Editing a nanobody against a PilZ domain protein

The starting design was a nanobody set against the strands of a PilZ domain-containing protein from unclassified Acidobacteriota. Every structure and every change in binding described here was predicted by computer, and none was measured. Residues are numbered sequentially along each chain, not by an antibody scheme.

Target: MVPGKTTSRPATSPSRRLTSRVPTPGDVWVYWRCHGREDVSRVRDMSMGGLFIETSEPKDEGVRARLDFLVQEGQIRADAEVRHASSGIGLGLKFTALSEQDRPKLAALLTRLRAARNSH

Starting nanobody: QVQLVESGGGLVQAGGSLRLSCAASGRTDGIVLMGWFRQAPGKERESVAAITLREGTTHYADSVKGRFTISRDNSKNTVYLQMNSLKPEDTAVYYCAALGLPYTPGPGYFGYWGQGTQVTVSS

Predicted starting complex, target first:
């Protein structure tokens, strides 16, 4: 029986720590692949739902890409789709797939980045 | 497995230049990305520069653009970081990293890291 339900169903987080974008000024790079082409970009900001990558590479909205992050939390792999292209600036991507194994690593990364910026 | 060996670190005066090298050995035919990260005392490790090995596309952190240049040799799994106009804030341990292919169950690349080389910029 495939468990299609996860405990991550609760959509209402008491805080915005994981659902809002956190800036990543130079701390995160992503390797991305699209139709046999590959490139690396800095991540400008990210959340559990998506990211903005800095690139001059033009990509149309709806284009799919595979992402690999090089971060201290471990290897994080994701599929994404271009939702916004700002010519000469970058691409807004929405995650379309992220394994249950890698989701906690993404959450840990976001927690670290938010803590580093917010001195609470 | 892949081994990364950095070299070229050292002590240099502000305004000076230094060239770091990173040589990859072992099963290098699957490496698709190489790059440099750095970690200053008391700070998180940060990205500095990266280069894709098929297309040679380069990327830089804002803090080093115009001063640092990443390059590779034509036929080797060796990358260089030419660091010009060095400032005291460039003082850090510089790490080489690579993203390479071995196929595993599930798609993805594996990350490899070197041991680091110290760069110290004095005023």
């Amino acid at each position: 029986m495939v468990p299609g339900k996860t405990t991550s169903r609760p959509a209402t987080s008491p805080s915005r720590r994981l659902t809002s974008r956190v800036p990543t000024p130079g701390d995160v790079w992503v390797y991305w692949r699209c139709h046999g082409r590959e490139d690396v970009s800095r991540v400008r900001d990210m959340s559990m739902g998506g990211l903005f990558i800095e690139t001059s590479e033009p990509k149309d909205e709806g284009v799919r890409a595979r992402l690999d992050f090089l971060v201290q939390e471990g290897q994080i792999r994701a599929d994404a789709e271009v939702r916004h292209a700002s010519s000469g600036i970058g691409l807004g991507l929405k995650f379309t797939a992220l394994s249950e194994q890698d989701r906690p690593k993404l959450a840990a990364l976001l927690t670290r980045l938010r803590a580093a910026r917010n001195s609470h | 497995q892949v081994q990364l060996v950095e070299s070229g670190g050292g002590l240099v005066q502000a305004g000076g230049s230094l060239r770091l090298s990173c040589a990859a050995s072992g099963r290098t035919d699957g490496i698709v990305l190489m790059g440099w990260f750095r970690q200053a005392p008391g700070k998180e490790r940060e990205s500095v520069a990266a280069i894709t090995l098929r297309e040679g596309t380069t990327h830089y952190a804002d803090s080093v653009k115009g001063r640092f240049t990443i390059s590779r040799d034509n036929s080797k799994n060796t990358v260089y970081l030419q660091m010009n106009s060095l400032k005291p804030e460039d003082t850090a341990v510089y790490y080489c990293a690579a993203l390479g292919l071995p196929y595993t169950p599930g798609p993805g690349y594996f990350g490899y890291w070197g041991q680091g080389t110290q760069v110290t910029v004095s005023s």

Binder Val32, Leu33 and Leu99 gathered around target Tyr31, while binder Ser47, Ala50 and His59 lay against target Trp29. Binder Glu44, Arg54, Glu55 and Asp62 formed salt bridges with target Arg112, Glu38, Arg37 and Arg42, respectively. The CDR3 backbone hydrogen-bonded to target Gln75 and Arg77. All edits were to the binder, each mutant being built on and compared with the baseline, the best design so far.

The mutant p.Ala50Trp + p.Arg54Lys + p.Leu99Met ranked worse and was dropped. In CDR2, Ala50 had touched target Trp29 and Arg54 had paired with target Glu38; in CDR3, Leu99 had met target Tyr31 and Leu70. The mutant could not be placed reliably. A bulky tryptophan may have crowded the interface, but no single edit could be blamed.

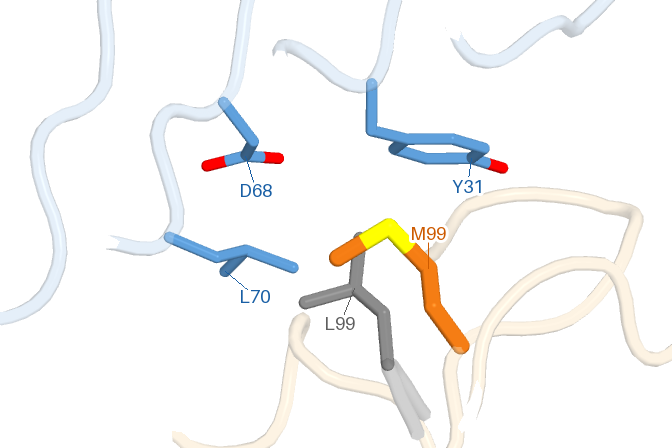
The p.Leu99Met edit by target Tyr31, Asp68 and Leu70, with the old side chain gray, the new one orange and target residues blue. Here and below, any dashes link polar atoms that lie close in one sampled model; the discussion ignores those that don't recur across predictions.

With p.Val32Gly came a predicted gain and a new baseline. The CDR1 valine had rested on target Tyr31, whereas glycine only grazed target Tyr31 and Glu38. Reduced contact did not itself explain the gain; perhaps losing the side chain let the loop settle more comfortably.

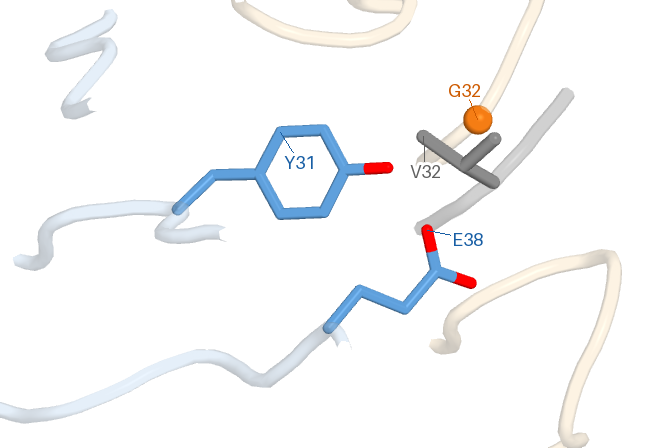
The p.Val32Gly edit beside target Tyr31 and Glu38.

The edit p.Pro107Gly was predicted to be neutral and was not kept. Neither the baseline's proline nor the glycine held a steady target contact, consistent with a tolerant CDR3 position.

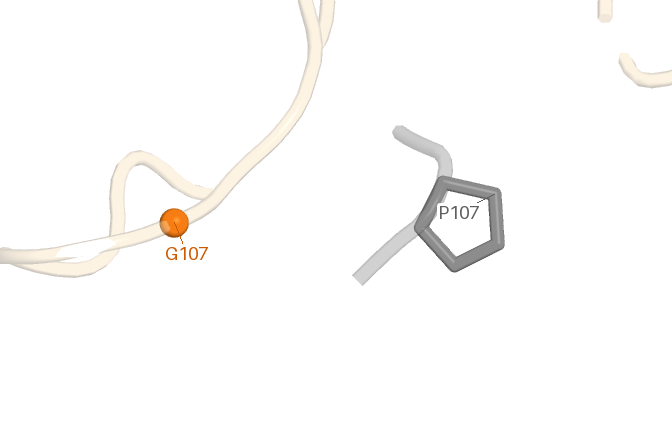
The p.Pro107Gly edit, with the old binder laid onto the new pose and no target residue near enough to draw.

For p.Leu33Asp + p.Leu99Gly + p.Tyr103Phe, the predicted loss was large, and the baseline stood. Binder Leu33 had covered target Tyr31 and Val40, and binder Leu99 had reached target Tyr31, Leu70 and Gln75. Binder Tyr103 had no stable partner. No trustworthy pose emerged. Replacing one leucine with a charge and deleting the other's side chain plausibly dismantled the hydrophobic centre, although the edits were not separated.

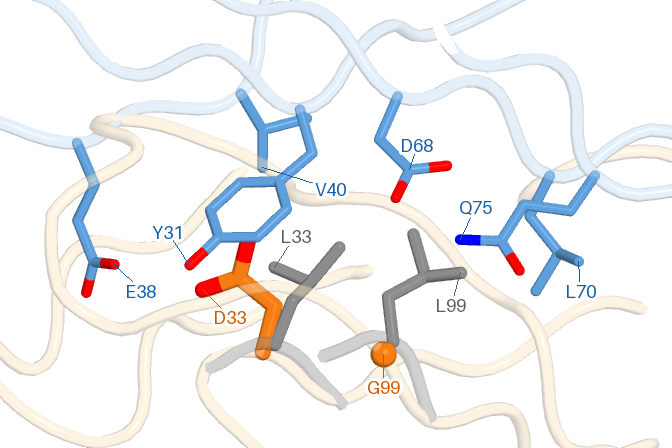
The p.Leu99Gly and p.Leu33Asp edits laid onto the earlier pose, near target Tyr31, Val40, Leu70 and Gln75.

The mutant p.Thr52Asn + p.Ala97Asp + p.Phe110Ser was inferior by the score and was set aside. Binder position 52 traded packing against target Glu38 for a hydrogen bond to its backbone. In CDR3, Asp97 brushed target Leu70 where alanine had made no steady contact, and Ser110 lost phenylalanine's faint touch on target Gln75. A carboxylate beside a leucine may have cost more than the new bond returned.

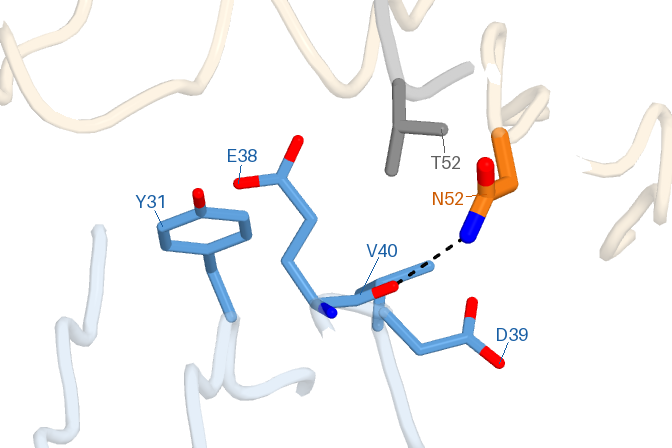
The p.Thr52Asn edit among target Tyr31, Glu38, Asp39 and Val40.

On its own, p.Leu33Ile was predicted to be deleterious, so leucine stayed. Both isomers lay against target Tyr31 and Val40, so the contacts did not explain the difference. Isoleucine branches closer to the backbone, and its shape may have suited this patch less well.

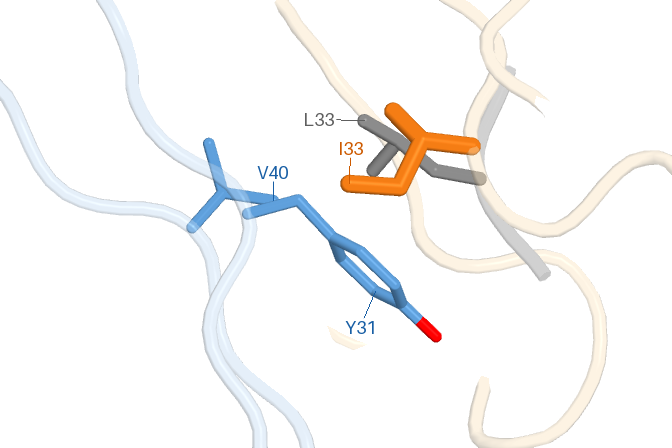
The p.Leu33Ile edit against target Tyr31 and Val40.

Next, p.Arg54Tyr + p.Leu99Asn + p.Pro102Thr gave a predicted loss and was discarded. Binder position 54 exchanged a hydrogen bond to the target Gly36 backbone for packing and a backbone hydrogen bond with target Glu38. Binder Asn99 bonded to target Asp68 and still met Leu70 and Gln75, but no longer Tyr31. Binder Thr102 lost proline's contact with target Arg66. Elsewhere, binder Ala97 gained target Leu70 and binder Leu33 left target Val40. The new polar contacts may not have repaid the lost hydrophobic cover.

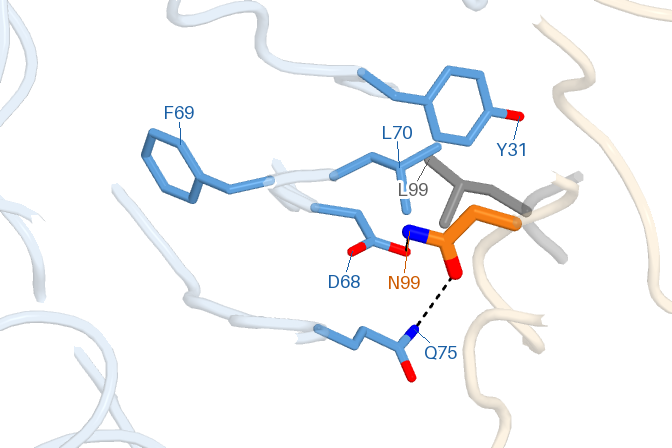
The p.Leu99Asn edit near target Tyr31, Asp68, Leu70 and Gln75.

The combination p.Asp29Ser + p.Thr57Asn + p.Gly108Leu ranked better and was carried forward. Binder positions 29 and 108 had no steady partner before or after. In CDR2, Asn57 lightly touched target Glu38 and Asp39, where threonine had grazed only Asp39. The backbone of binder Gly32 also gained a hydrogen bond to target Tyr31. This suggested an indirect adjustment of the loops, attributable to no one edit.

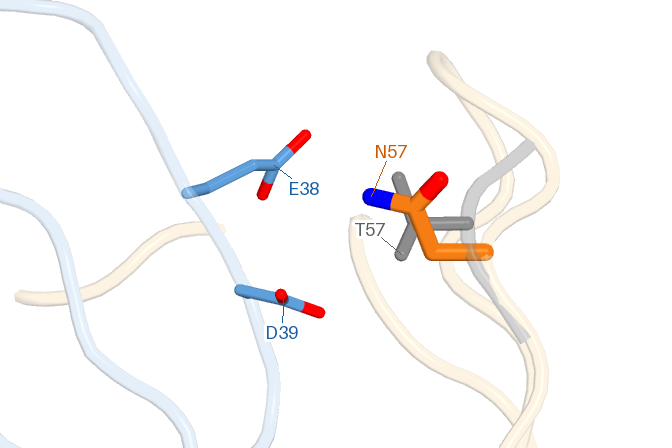
The p.Thr57Asn edit beside target Glu38 and Asp39.

The edit p.Tyr103Glu left the ranking about level and was not adopted. Binder Tyr103 had by then been leaning on target Arg66, but glutamate found no lasting partner despite its complementary charge. Binder Pro102 also left that arginine, and binder Arg45 lost a backbone hydrogen bond to target Gln72. Possibly in compensation, binder Thr52 and Asn57 closed onto target Asp39, and binder Arg54 moved clear of the like-charged target Arg33.

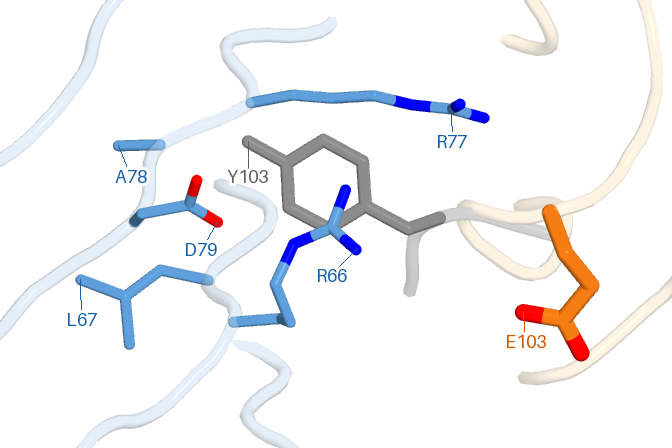
The p.Tyr103Glu edit near target Arg66, Arg77 and Asp79.

For p.Leu101Pro the prediction was neutral, and the baseline was unchanged. The CDR3 leucine had only skimmed target Tyr31, Arg33 and Glu38, and proline made no steady contact. Binder Thr52 and Asn57 picked up target Asp39, and binder His59 picked up target Ser41. The leucine appeared dispensable.

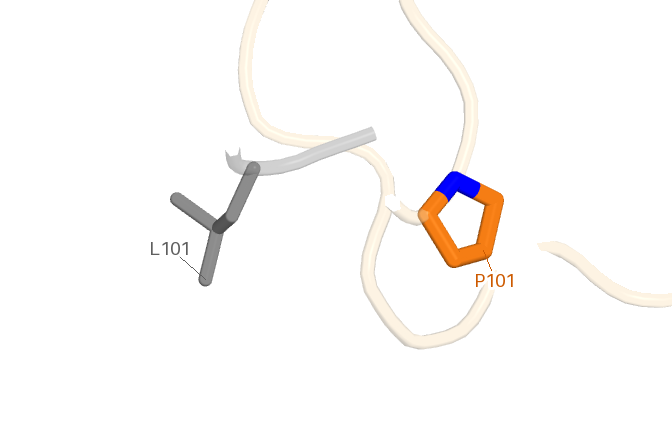
The p.Leu101Pro edit, with the old binder laid onto the new pose and no target residue within drawing range.

The mutant p.Asn57Tyr + p.His59Asp + p.Phe110Tyr ranked far worse and was dropped. Binder Asn57 had been in light contact with target Glu38 and Asp39, and binder Phe110 with target Gln75, while framework His59 had sat against target Val40. The mutant had no dependable pose. Added bulk and negative charge near an acidic stretch of the target offered one possible explanation.

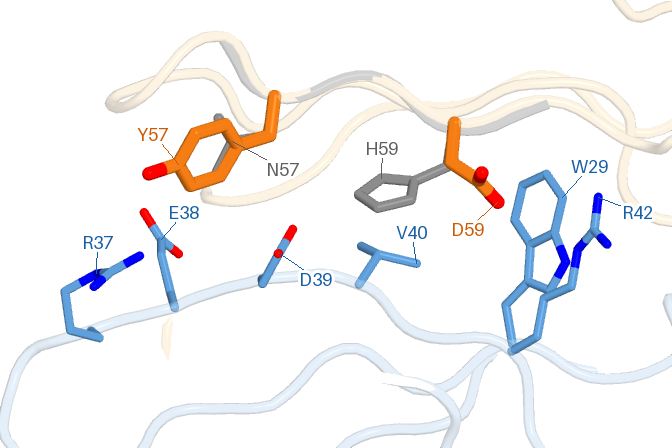
The p.His59Asp and p.Asn57Tyr edits laid onto the earlier pose, near target Trp29, Glu38, Asp39 and Val40.

The single edit p.Gly100Ala was predicted to be beneficial and joined the baseline. Glycine had grazed target Tyr31 and Asp68; alanine held no steady contact, but the pose shifted. Binder Thr52 came against target Glu38 and Asp39, and the backbone of binder Arg54 bonded to target Glu38 as its charge left the vicinity of target Arg33. Binder Glu44 lost its packing on target Arg112, and binder Arg45 its bond to target Gln72. Alanine may have restricted CDR3 in a way that seated CDR2 better.

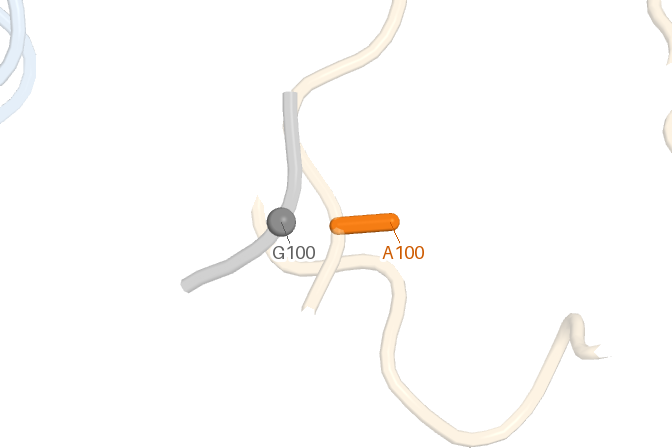
The p.Gly100Ala edit, with no target residue close enough to show.

With p.Asn57Gln came a predicted loss, so asparagine remained. In the shifted pose, binder Asn57 had hydrogen-bonded to the target Glu38 backbone and rested on target Asp39. Glutamine merely brushed target Asp39 and Val40. One extra methylene probably put the amide out of register. Contacts regained by binder Glu44, Arg45 and His59, with target Arg112, Gln72 and Val40 respectively, apparently did not make up for it.

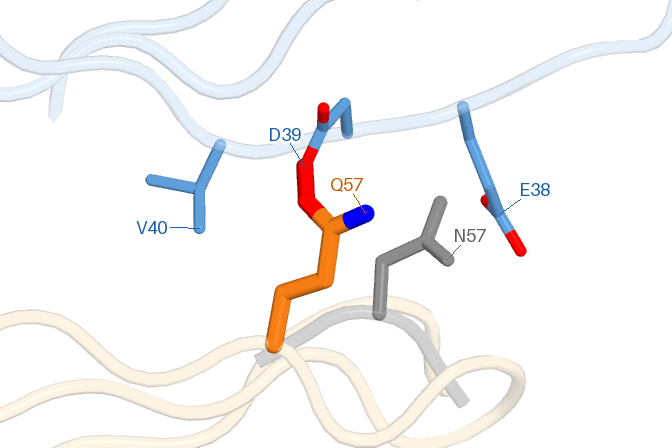
The p.Asn57Gln edit alongside target Glu38, Asp39 and Val40.

The edit p.Gly32Leu was far inferior by the score and was rejected. Leucine pressed on target Tyr31, where glycine had scarcely reached target Tyr31 and Glu38. However, the pose moved, and binder Thr52 lost target Tyr31, Glu38 and Asp39. Together with the earlier valine result, this suggested that bulk at binder position 32 hindered the fit even while making a contact of its own.

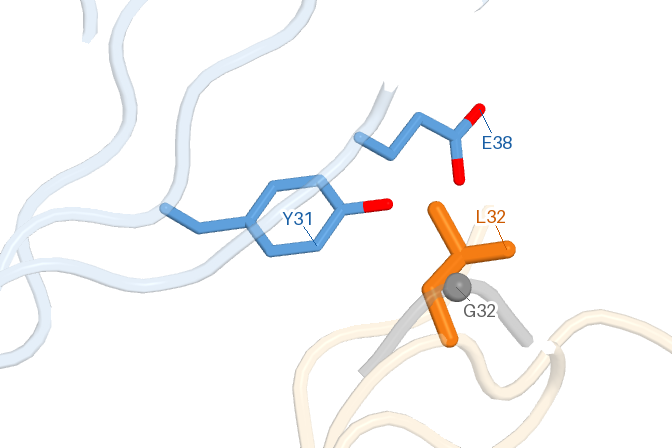
The p.Gly32Leu edit beside target Tyr31 and Glu38.

The mutant p.Pro102Asp + p.Phe110Thr + p.Gly111Ala was superior by the score and was kept. Binder position 102 had no steady contact in either form. Binder Thr110 hydrogen-bonded to target Arg77, where phenylalanine had only skimmed target Gln75 and Arg77. Binder Ala111 preserved glycine's backbone bond to target Gln75 and added packing against target Leu70. Elsewhere, binder Thr52 reached target Val40 and binder Asn57 bonded to target Asp39, while binder His59 and Pro107 left target Ser41 and Arg66. The new hydroxyl and methyl groups were plausible contributors, though neither was tested alone.

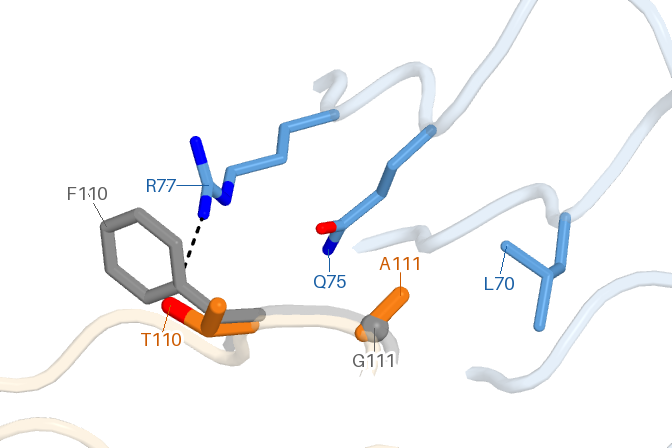
The p.Gly111Ala and p.Phe110Thr edits by target Leu70, Gln75 and Arg77.

That mutant was the best overall, ranking far better than the start, with a confidently predicted interface. It carried p.Asp29Ser + p.Val32Gly + p.Thr57Asn + p.Gly100Ala + p.Pro102Asp + p.Gly108Leu + p.Phe110Thr + p.Gly111Ala.

Final nanobody: QVQLVESGGGLVQAGGSLRLSCAASGRTSGIGLMGWFRQAPGKERESVAAITLREGNTHYADSVKGRFTISRDNSKNTVYLQMNSLKPEDTAVYYCAALALDYTPGPLYTAYWGQGTQVTVSS

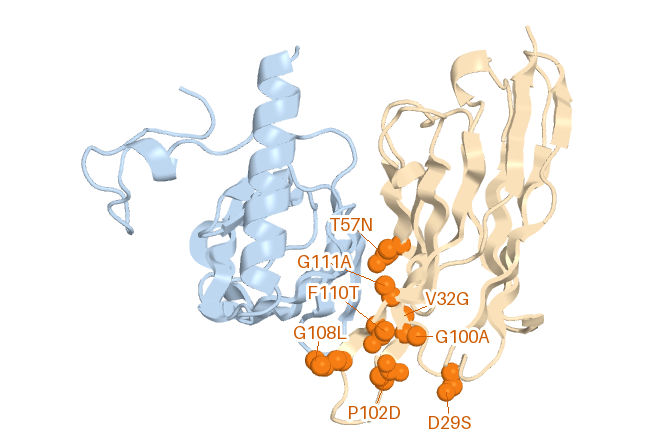
The final complex, with the target pale blue, the binder pale orange and side chains changed from the start as orange spheres.

Overall, the predictions favored hydrophobic cover over target Trp29, Tyr31, Val40 and Leu70. Binder Leu33 and Leu99 supplied it, alongside Phe37, Ala50, His59, Ala111 and Trp113. Along target Arg37 to Asp39, they favored short polar side chains at binder Thr52 and Asn57, with binder Glu55 pairing with the arginine. At target Gln75 and Arg77, the preferred design offered CDR3 backbone hydrogen bonds and a hydroxyl at binder position 110, while binder Glu44 and Asp62 kept their salt bridges to target Arg112 and Arg42. Glycine at binder position 32 and alanine at 100 were preferred, apparently for overall fit, whereas 101, 103 and 107 tolerated the replacements tried. The predictions argued against bulk at binder position 32, isoleucine at 33 and a longer side chain at 57. Less certainly, since those edits came in groups, they also disfavored replacing binder Leu99 or bringing acidic residues onto the hydrophobic patch.